# Editing a minibinder against the toxin RelE

How does a small helical protein cover a surface that mixes oily rings with charged side chains? Aromatic groups are usually best sheltered from water, while lysine and arginine need either water or a polar partner. That was the problem posed by this site on the addiction module toxin RelE from the Patescibacteria group. Every structure and binding effect described here was predicted by computation, not measured.

The target sequence: MYHKHYTKRFQKSFKKVIRSGKIKREEVEFVINILASGDKLAPNYQDHPLHGRFDGFRECHVKGDLLLMYYIKNQELVLVLFDIGTHSELF

The starting binder, 76 residues long: NNGSLAEILIEQVEDQLADLKKRHSPKAKELFRMLSAMLDILKNTPLSHAEVMAHLNEFVDLEAQAKRAKKAEDNQ

The binder met the target mainly through its first and third helices. Its L5, I8, M53, L56 and V60 covered a patch that included target F54, F57, Y71, V80 and F82, while its D15, D61 and E63 reached polar groups nearby. In each round, a script edited the best design so far, which we will call the parent.

## Round 1: H55Y

The predicted outcome of H55Y was no real change in binding to the target. This position lay on the binder's third helix, but neither histidine nor tyrosine made lasting contact with RelE, which probably explains the indifference. The starting design remained the parent.

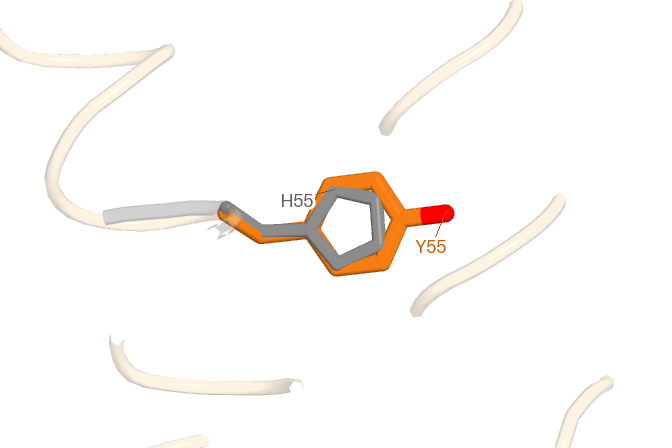
H55Y, with the old side chain gray and the new one orange; target residues, blue in other close-ups, are too distant to appear. Throughout, dashed lines are the polar contacts of just the one model drawn; some don't hold up in repeat predictions, and the text doesn't count them.

## Round 2: L5R

Our calculations indicated that L5R strongly disfavored complex formation. In the binder's first helix, L5 had rested against target F54 and F57, and with arginine there the binder could not be placed reliably. Presumably a charge that needs hydration was a poor substitute for leucine against those rings. The edit was dropped.

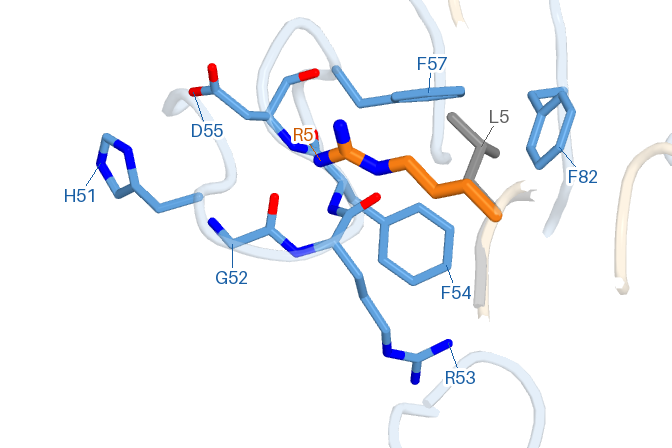
L5R, laid onto the parent's pose, with target residues including R53, F54, F57 and F82.

## Round 3: N57D

Predicted binding with N57D held. Like the asparagine it replaced in the third helix, aspartate hydrogen-bonded to target Y71 and lay against target K73, with a backbone hydrogen bond there too. The added negative charge brought no evident benefit, even beside a lysine, and the parent stayed as it was.

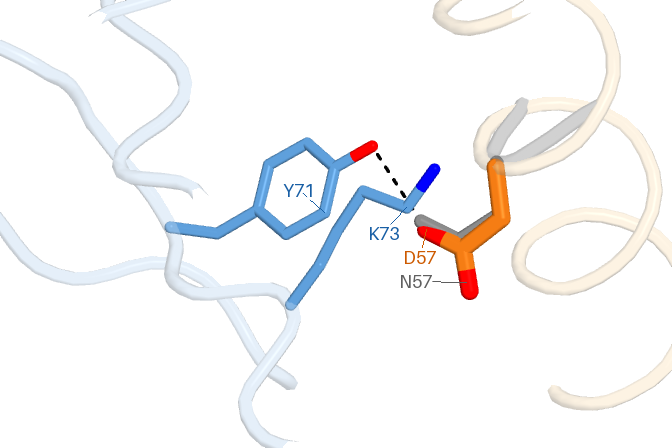
N57D with target Y71 and K73.

## Round 4: N2Y+L5T

The outcome of N2Y+L5T was a large loss of predicted binding. Binder N2, in the opening loop, had hydrogen-bonded to the backbone of target L90, and binder L5 had covered target F54 and F57. The variant gave no trustworthy arrangement and was discarded. Shorter, more polar threonine may have covered the rings poorly, although the tyrosine could also have contributed.

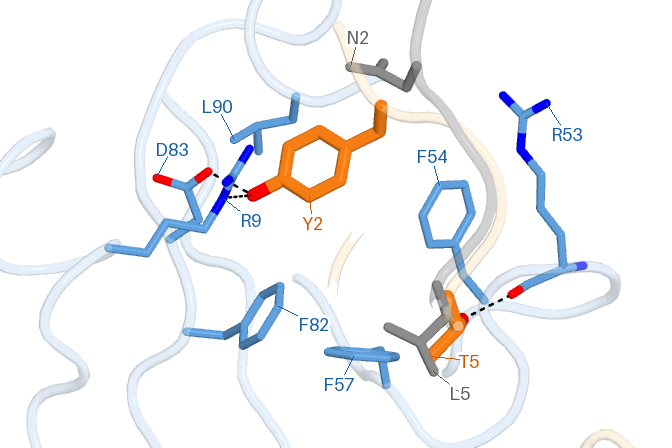
N2Y+L5T with target residues including R53, F54, F57 and L90.

## Round 5: E11S+L56F

Our calculations indicated that E11S+L56F weighed heavily against complex formation. In the first helix, serine gave up the glutamate's glancing contact with target R9. In the third, phenylalanine met target F57, Y71 and F82, just as leucine had. Elsewhere, binder D15 lost its packing and salt bridge with target K8. The larger ring may have shifted the binder, but the edits were not separated, and neither was kept.

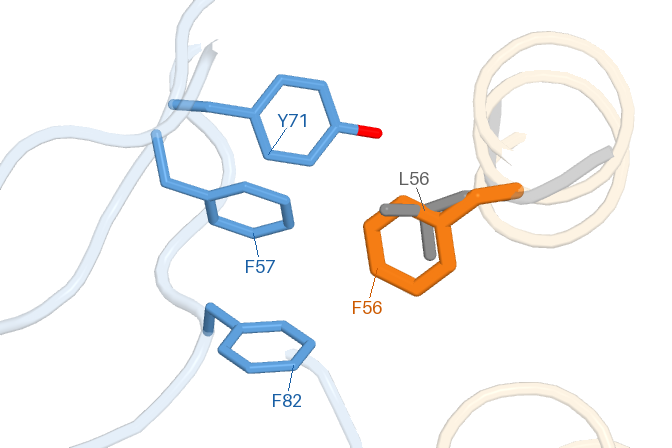
L56F with target F57, Y71 and F82.

## Round 6: I8Y+E11Q

Modelled binding with I8Y+E11Q worsened sharply. In the first helix, I8 had nestled against target R9, F54 and F82. Tyrosine kept the phenylalanines, left R9, reached target M69 and hydrogen-bonded to target D83. Glutamine at binder position 11 only brushed R9, as glutamate had.

Meanwhile, binder D15 lost its salt bridge to target K8, and binder M53 came off target F57. The new hydrogen bond may have come at the expense of the wider fit. The pair was dropped.

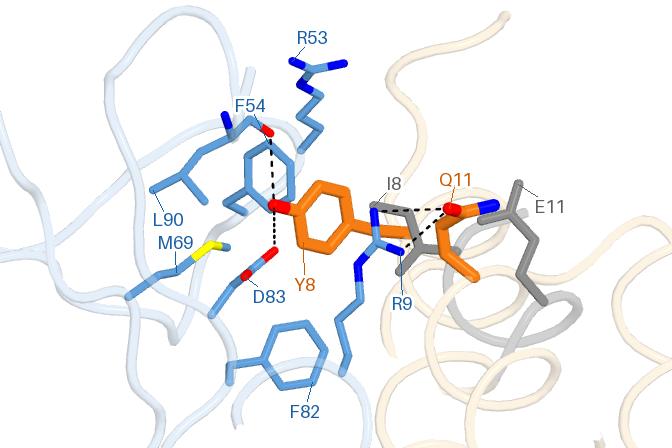
I8Y+E11Q with target residues including R9, F54, M69, F82 and D83.

## Round 7: G3K

The computed outcome of G3K was a gain in binding to the target. This loop residue made a backbone hydrogen bond to target R53 both before and after, so the contacts did not explain the gain. One possibility is that replacing flexible glycine steadied the loop. The G3K design became the parent.

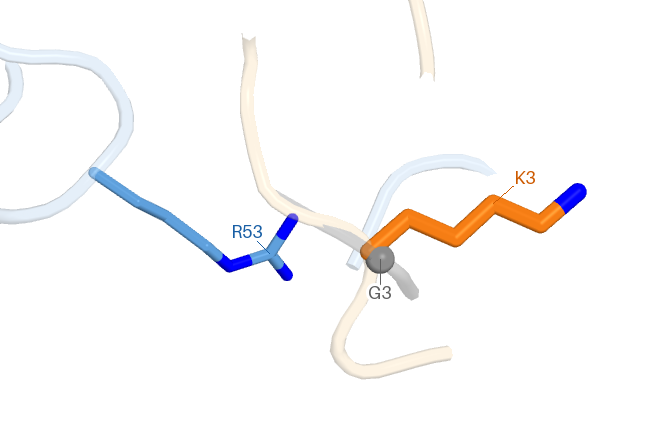
G3K with target R53.

## Round 8: Q12M+L35F

Our calculations indicated that Q12M+L35F favored complex formation. In the first helix, Q12 had leaned on target R9, and methionine extended that contact to target T7 and F82. Binder E11 gained a salt bridge to target R9, while binder D15 lost its bridge to target K8.

A flexible, nonpolar side chain plausibly suited this edge of the aromatic patch. Position 35, in the binder's second helix, had no persistent target contact in either form, though an effect through the fold could not be excluded. Both edits were carried forward alongside G3K.

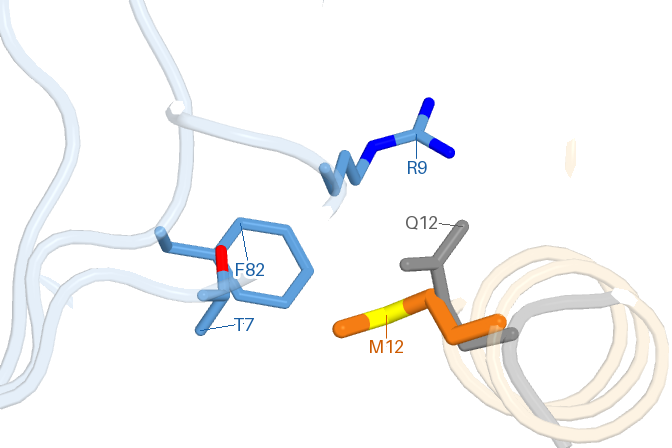
Q12M with target T7, R9 and F82.

## Round 9: I8W+M12Q

Binding with I8W+M12Q was predicted to worsen greatly. Tryptophan retained the isoleucine's contacts with target R9 and F82 but lost F54, and the return to glutamine gave up target T7 and F82. Both first-helix positions thus lost contact with an aromatic partner, so either could have been responsible. The parent was retained.

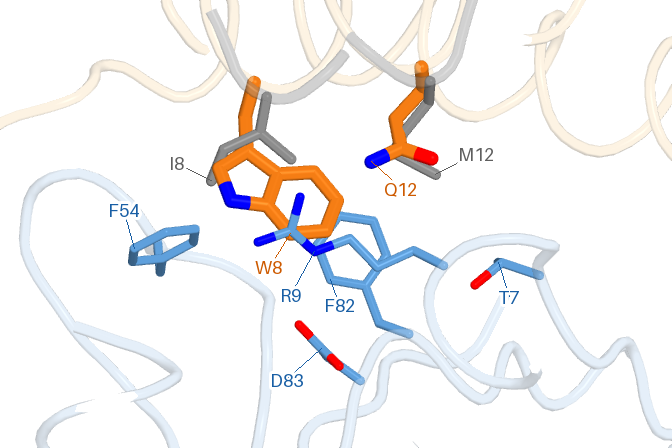
I8W+M12Q with target T7, R9, F54, F82 and D83.

## Round 10: E11S+D15T

The predicted outcome of E11S+D15T was a loss of binding. Serine removed the salt bridge from binder E11 to target R9. Binder D15 had formed a salt bridge with target K12 and a backbone hydrogen bond with target K8, whereas threonine merely grazed K8. The first helix apparently benefited from acidic groups facing this basic stretch, and the parent kept them.

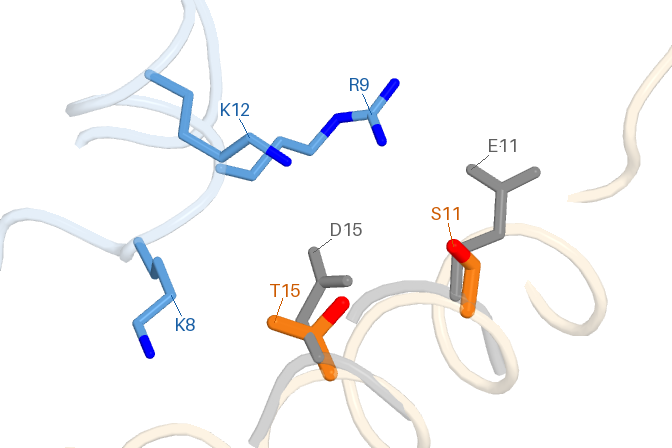
E11S+D15T with target K8, R9 and K12.

## Round 11: D15E+V60F

Our calculations indicated that D15E+V60F disfavored complex formation. Glutamate preserved the salt bridge to target K12 and lay against target K8, without the earlier backbone hydrogen bond. In the third helix, V60 had touched target H5 and V80, and phenylalanine added T7, Y71 and F82.

Yet across the interface, binder I8 lost target R9 and F82, and binder E11 lost its salt bridge. The ring may have made room for itself by displacing the first helix. Neither edit was kept.

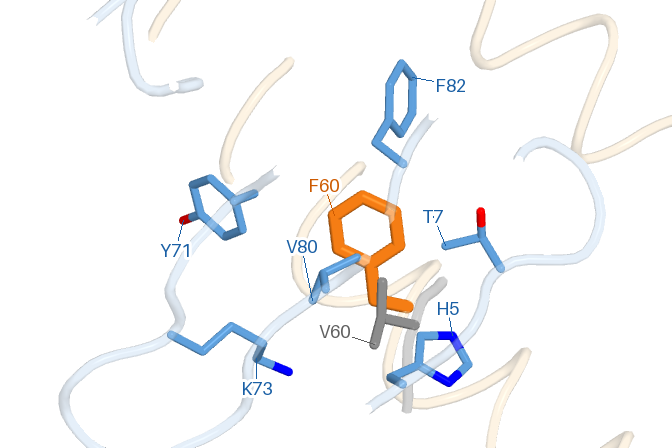
V60F with target H5, T7, Y71, K73, V80 and F82.

## Round 12: D61R+E63R

Computed binding with D61R+E63R fell steeply. These edits reversed charges on the third helix. At binder position 61, the salt bridge to target K73 dwindled to a faint touch. Binder R63 still hydrogen-bonded to target H5, but its packing moved from target H5 and T7 to T7 and K8, and its bond to the target backbone moved from K8 to Y6.

Binder E11 also lost its salt bridge, and binder M12 left target T7 and R9. Positive charge probably suited this lysine-bearing surface poorly, and the pair was rejected.

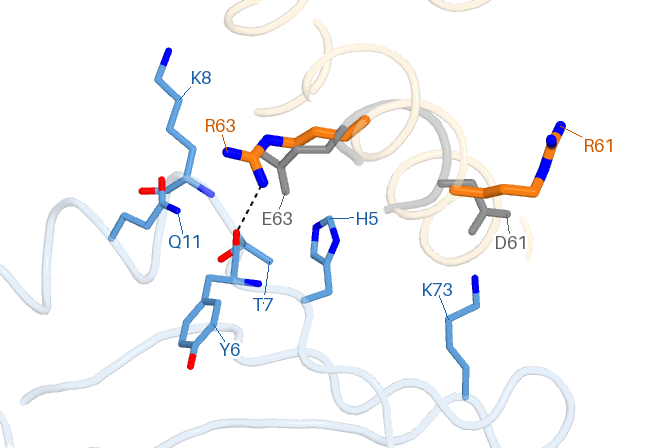
D61R+E63R with target H5, Y6, T7, K8, Q11 and K73.

## Round 13: V60Y

The outcome of V60Y was a large predicted loss of binding. Tyrosine stayed against target H5 but exchanged V80 for T7. As in the variant containing V60F, binder I8 lost target R9 and F82, and binder E11 lost its salt bridge. Here the edit stood alone, strengthening the inference that an aromatic ring was too bulky for this position. Valine stayed.

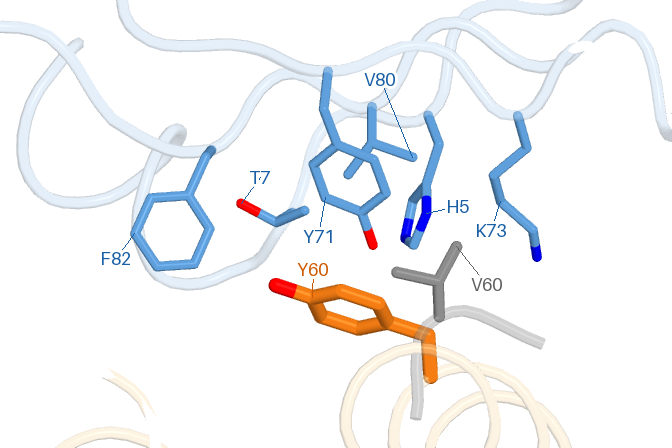
V60Y with target H5, T7, Y71, K73, V80 and F82.

## Round 14: Q16E

Our calculations indicated that Q16E was neutral toward complex formation. In the first helix, glutamine had scarcely reached target K8, while glutamate settled against it and formed a salt bridge. However, binder D61 now sat near the like charge of target E76. The effects may have cancelled, or the bridge may have been worth little in water. The edit was not adopted.

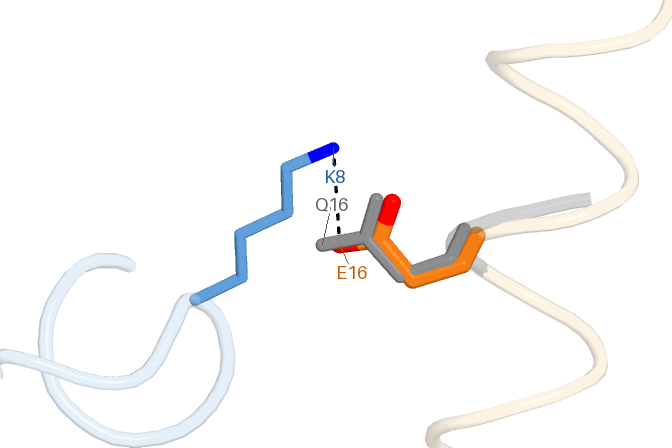
Q16E with target K8.

## Round 15: M12H

Predicted binding with M12H worsened greatly. Histidine touched target T7, R9 and F82, as methionine had, but the surroundings changed. Binder E11 gained a backbone hydrogen bond to target R9, binder D15 a salt bridge to that arginine, and binder D19 contact with target K8. Binder I8 lost R9, and binder K67 lost its hydrogen bond to the backbone of target Y6.

A rigid, polar ring seemingly could not replace methionine's pliable, nonpolar chain, even among the same neighbours. Methionine remained.

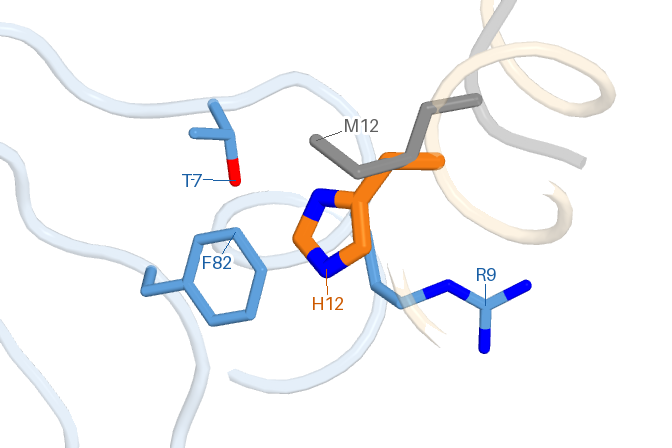
M12H with target T7, R9 and F82.

## Round 16: D19Q

The modelled outcome of D19Q was no real change in binding. Aspartate and glutamine alike only skimmed target K8 from the first helix, suggesting a peripheral position. The hydrogen bond from binder K67 to the backbone of target Y6 disappeared at no apparent cost. The parent was unchanged.

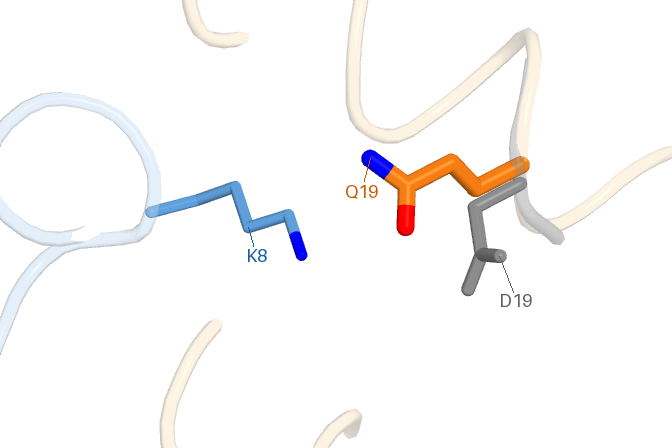
D19Q with target K8.

## Round 17: M53D+V60D

Our calculations indicated that M53D+V60D strongly disfavored complex formation. From the third helix, M53 had covered target F57 and Y71, and V60 had covered target H5 and V80. With aspartates there, no dependable placement emerged. The likely reason was the cost of stripping water from carboxylates against a largely nonpolar surface, though each edit's share was unknown. Both were discarded.

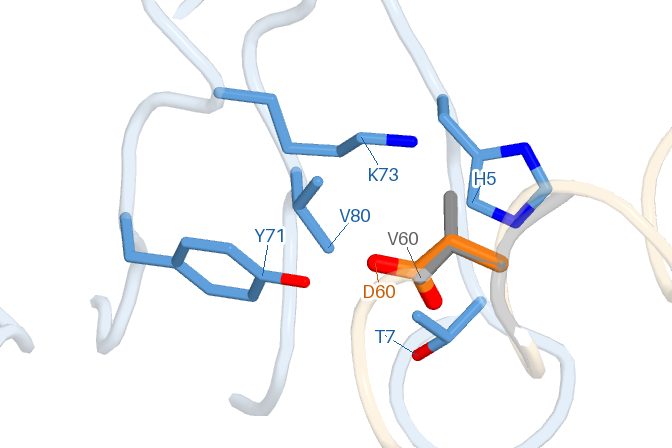
V60D, laid onto the parent's pose, with target H5, T7, Y71, K73 and V80.

## The resulting design: G3K+Q12M+L35F

The best design overall carried G3K+Q12M+L35F. Its predicted binding was far better than that of the starting design, and its interface was modelled with confidence.

Its sequence: NNKSLAEILIEMVEDQLADLKKRHSPKAKELFRMFSAMLDILKNTPLSHAEVMAHLNEFVDLEAQAKRAKKAEDNQ

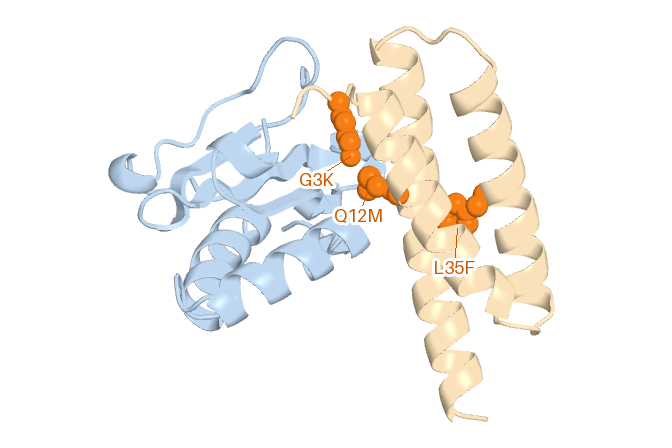
The whole final complex, with the target pale blue, the binder pale orange and the side chains changed by G3K+Q12M+L35F as orange spheres.

## What this target wants from a binder

The predictions favored a core of nonpolar, non-aromatic side chains against the target's rings. Binder L5, I8 and M12 on the first helix, with M53, L56 and V60 on the third, covered target F54, F57, Y71, V80 and F82. Single edits supported leucine over arginine at binder position 5, methionine over histidine at 12 and valine over tyrosine at 60. The evidence at 8, 53 and 56 came only from paired edits.

Around that core, the predictions favored keeping the binder's acidic residues: E11 facing target R9, D15 facing target K8 and K12, D61 facing target K73, and E63 facing target H5. They also preferred lysine to glycine at binder position 3, while the edits tried at 16, 19, 55 and 57 made little difference.

The changes to avoid, by these calculations, were charged or polar groups in the core, removal or reversal of those acidic residues, and aromatic bulk at binder position 60 and probably at 8 and 56. Added contacts were no guarantee of better predicted binding, and the favored side chains were those that let both helices stay seated together.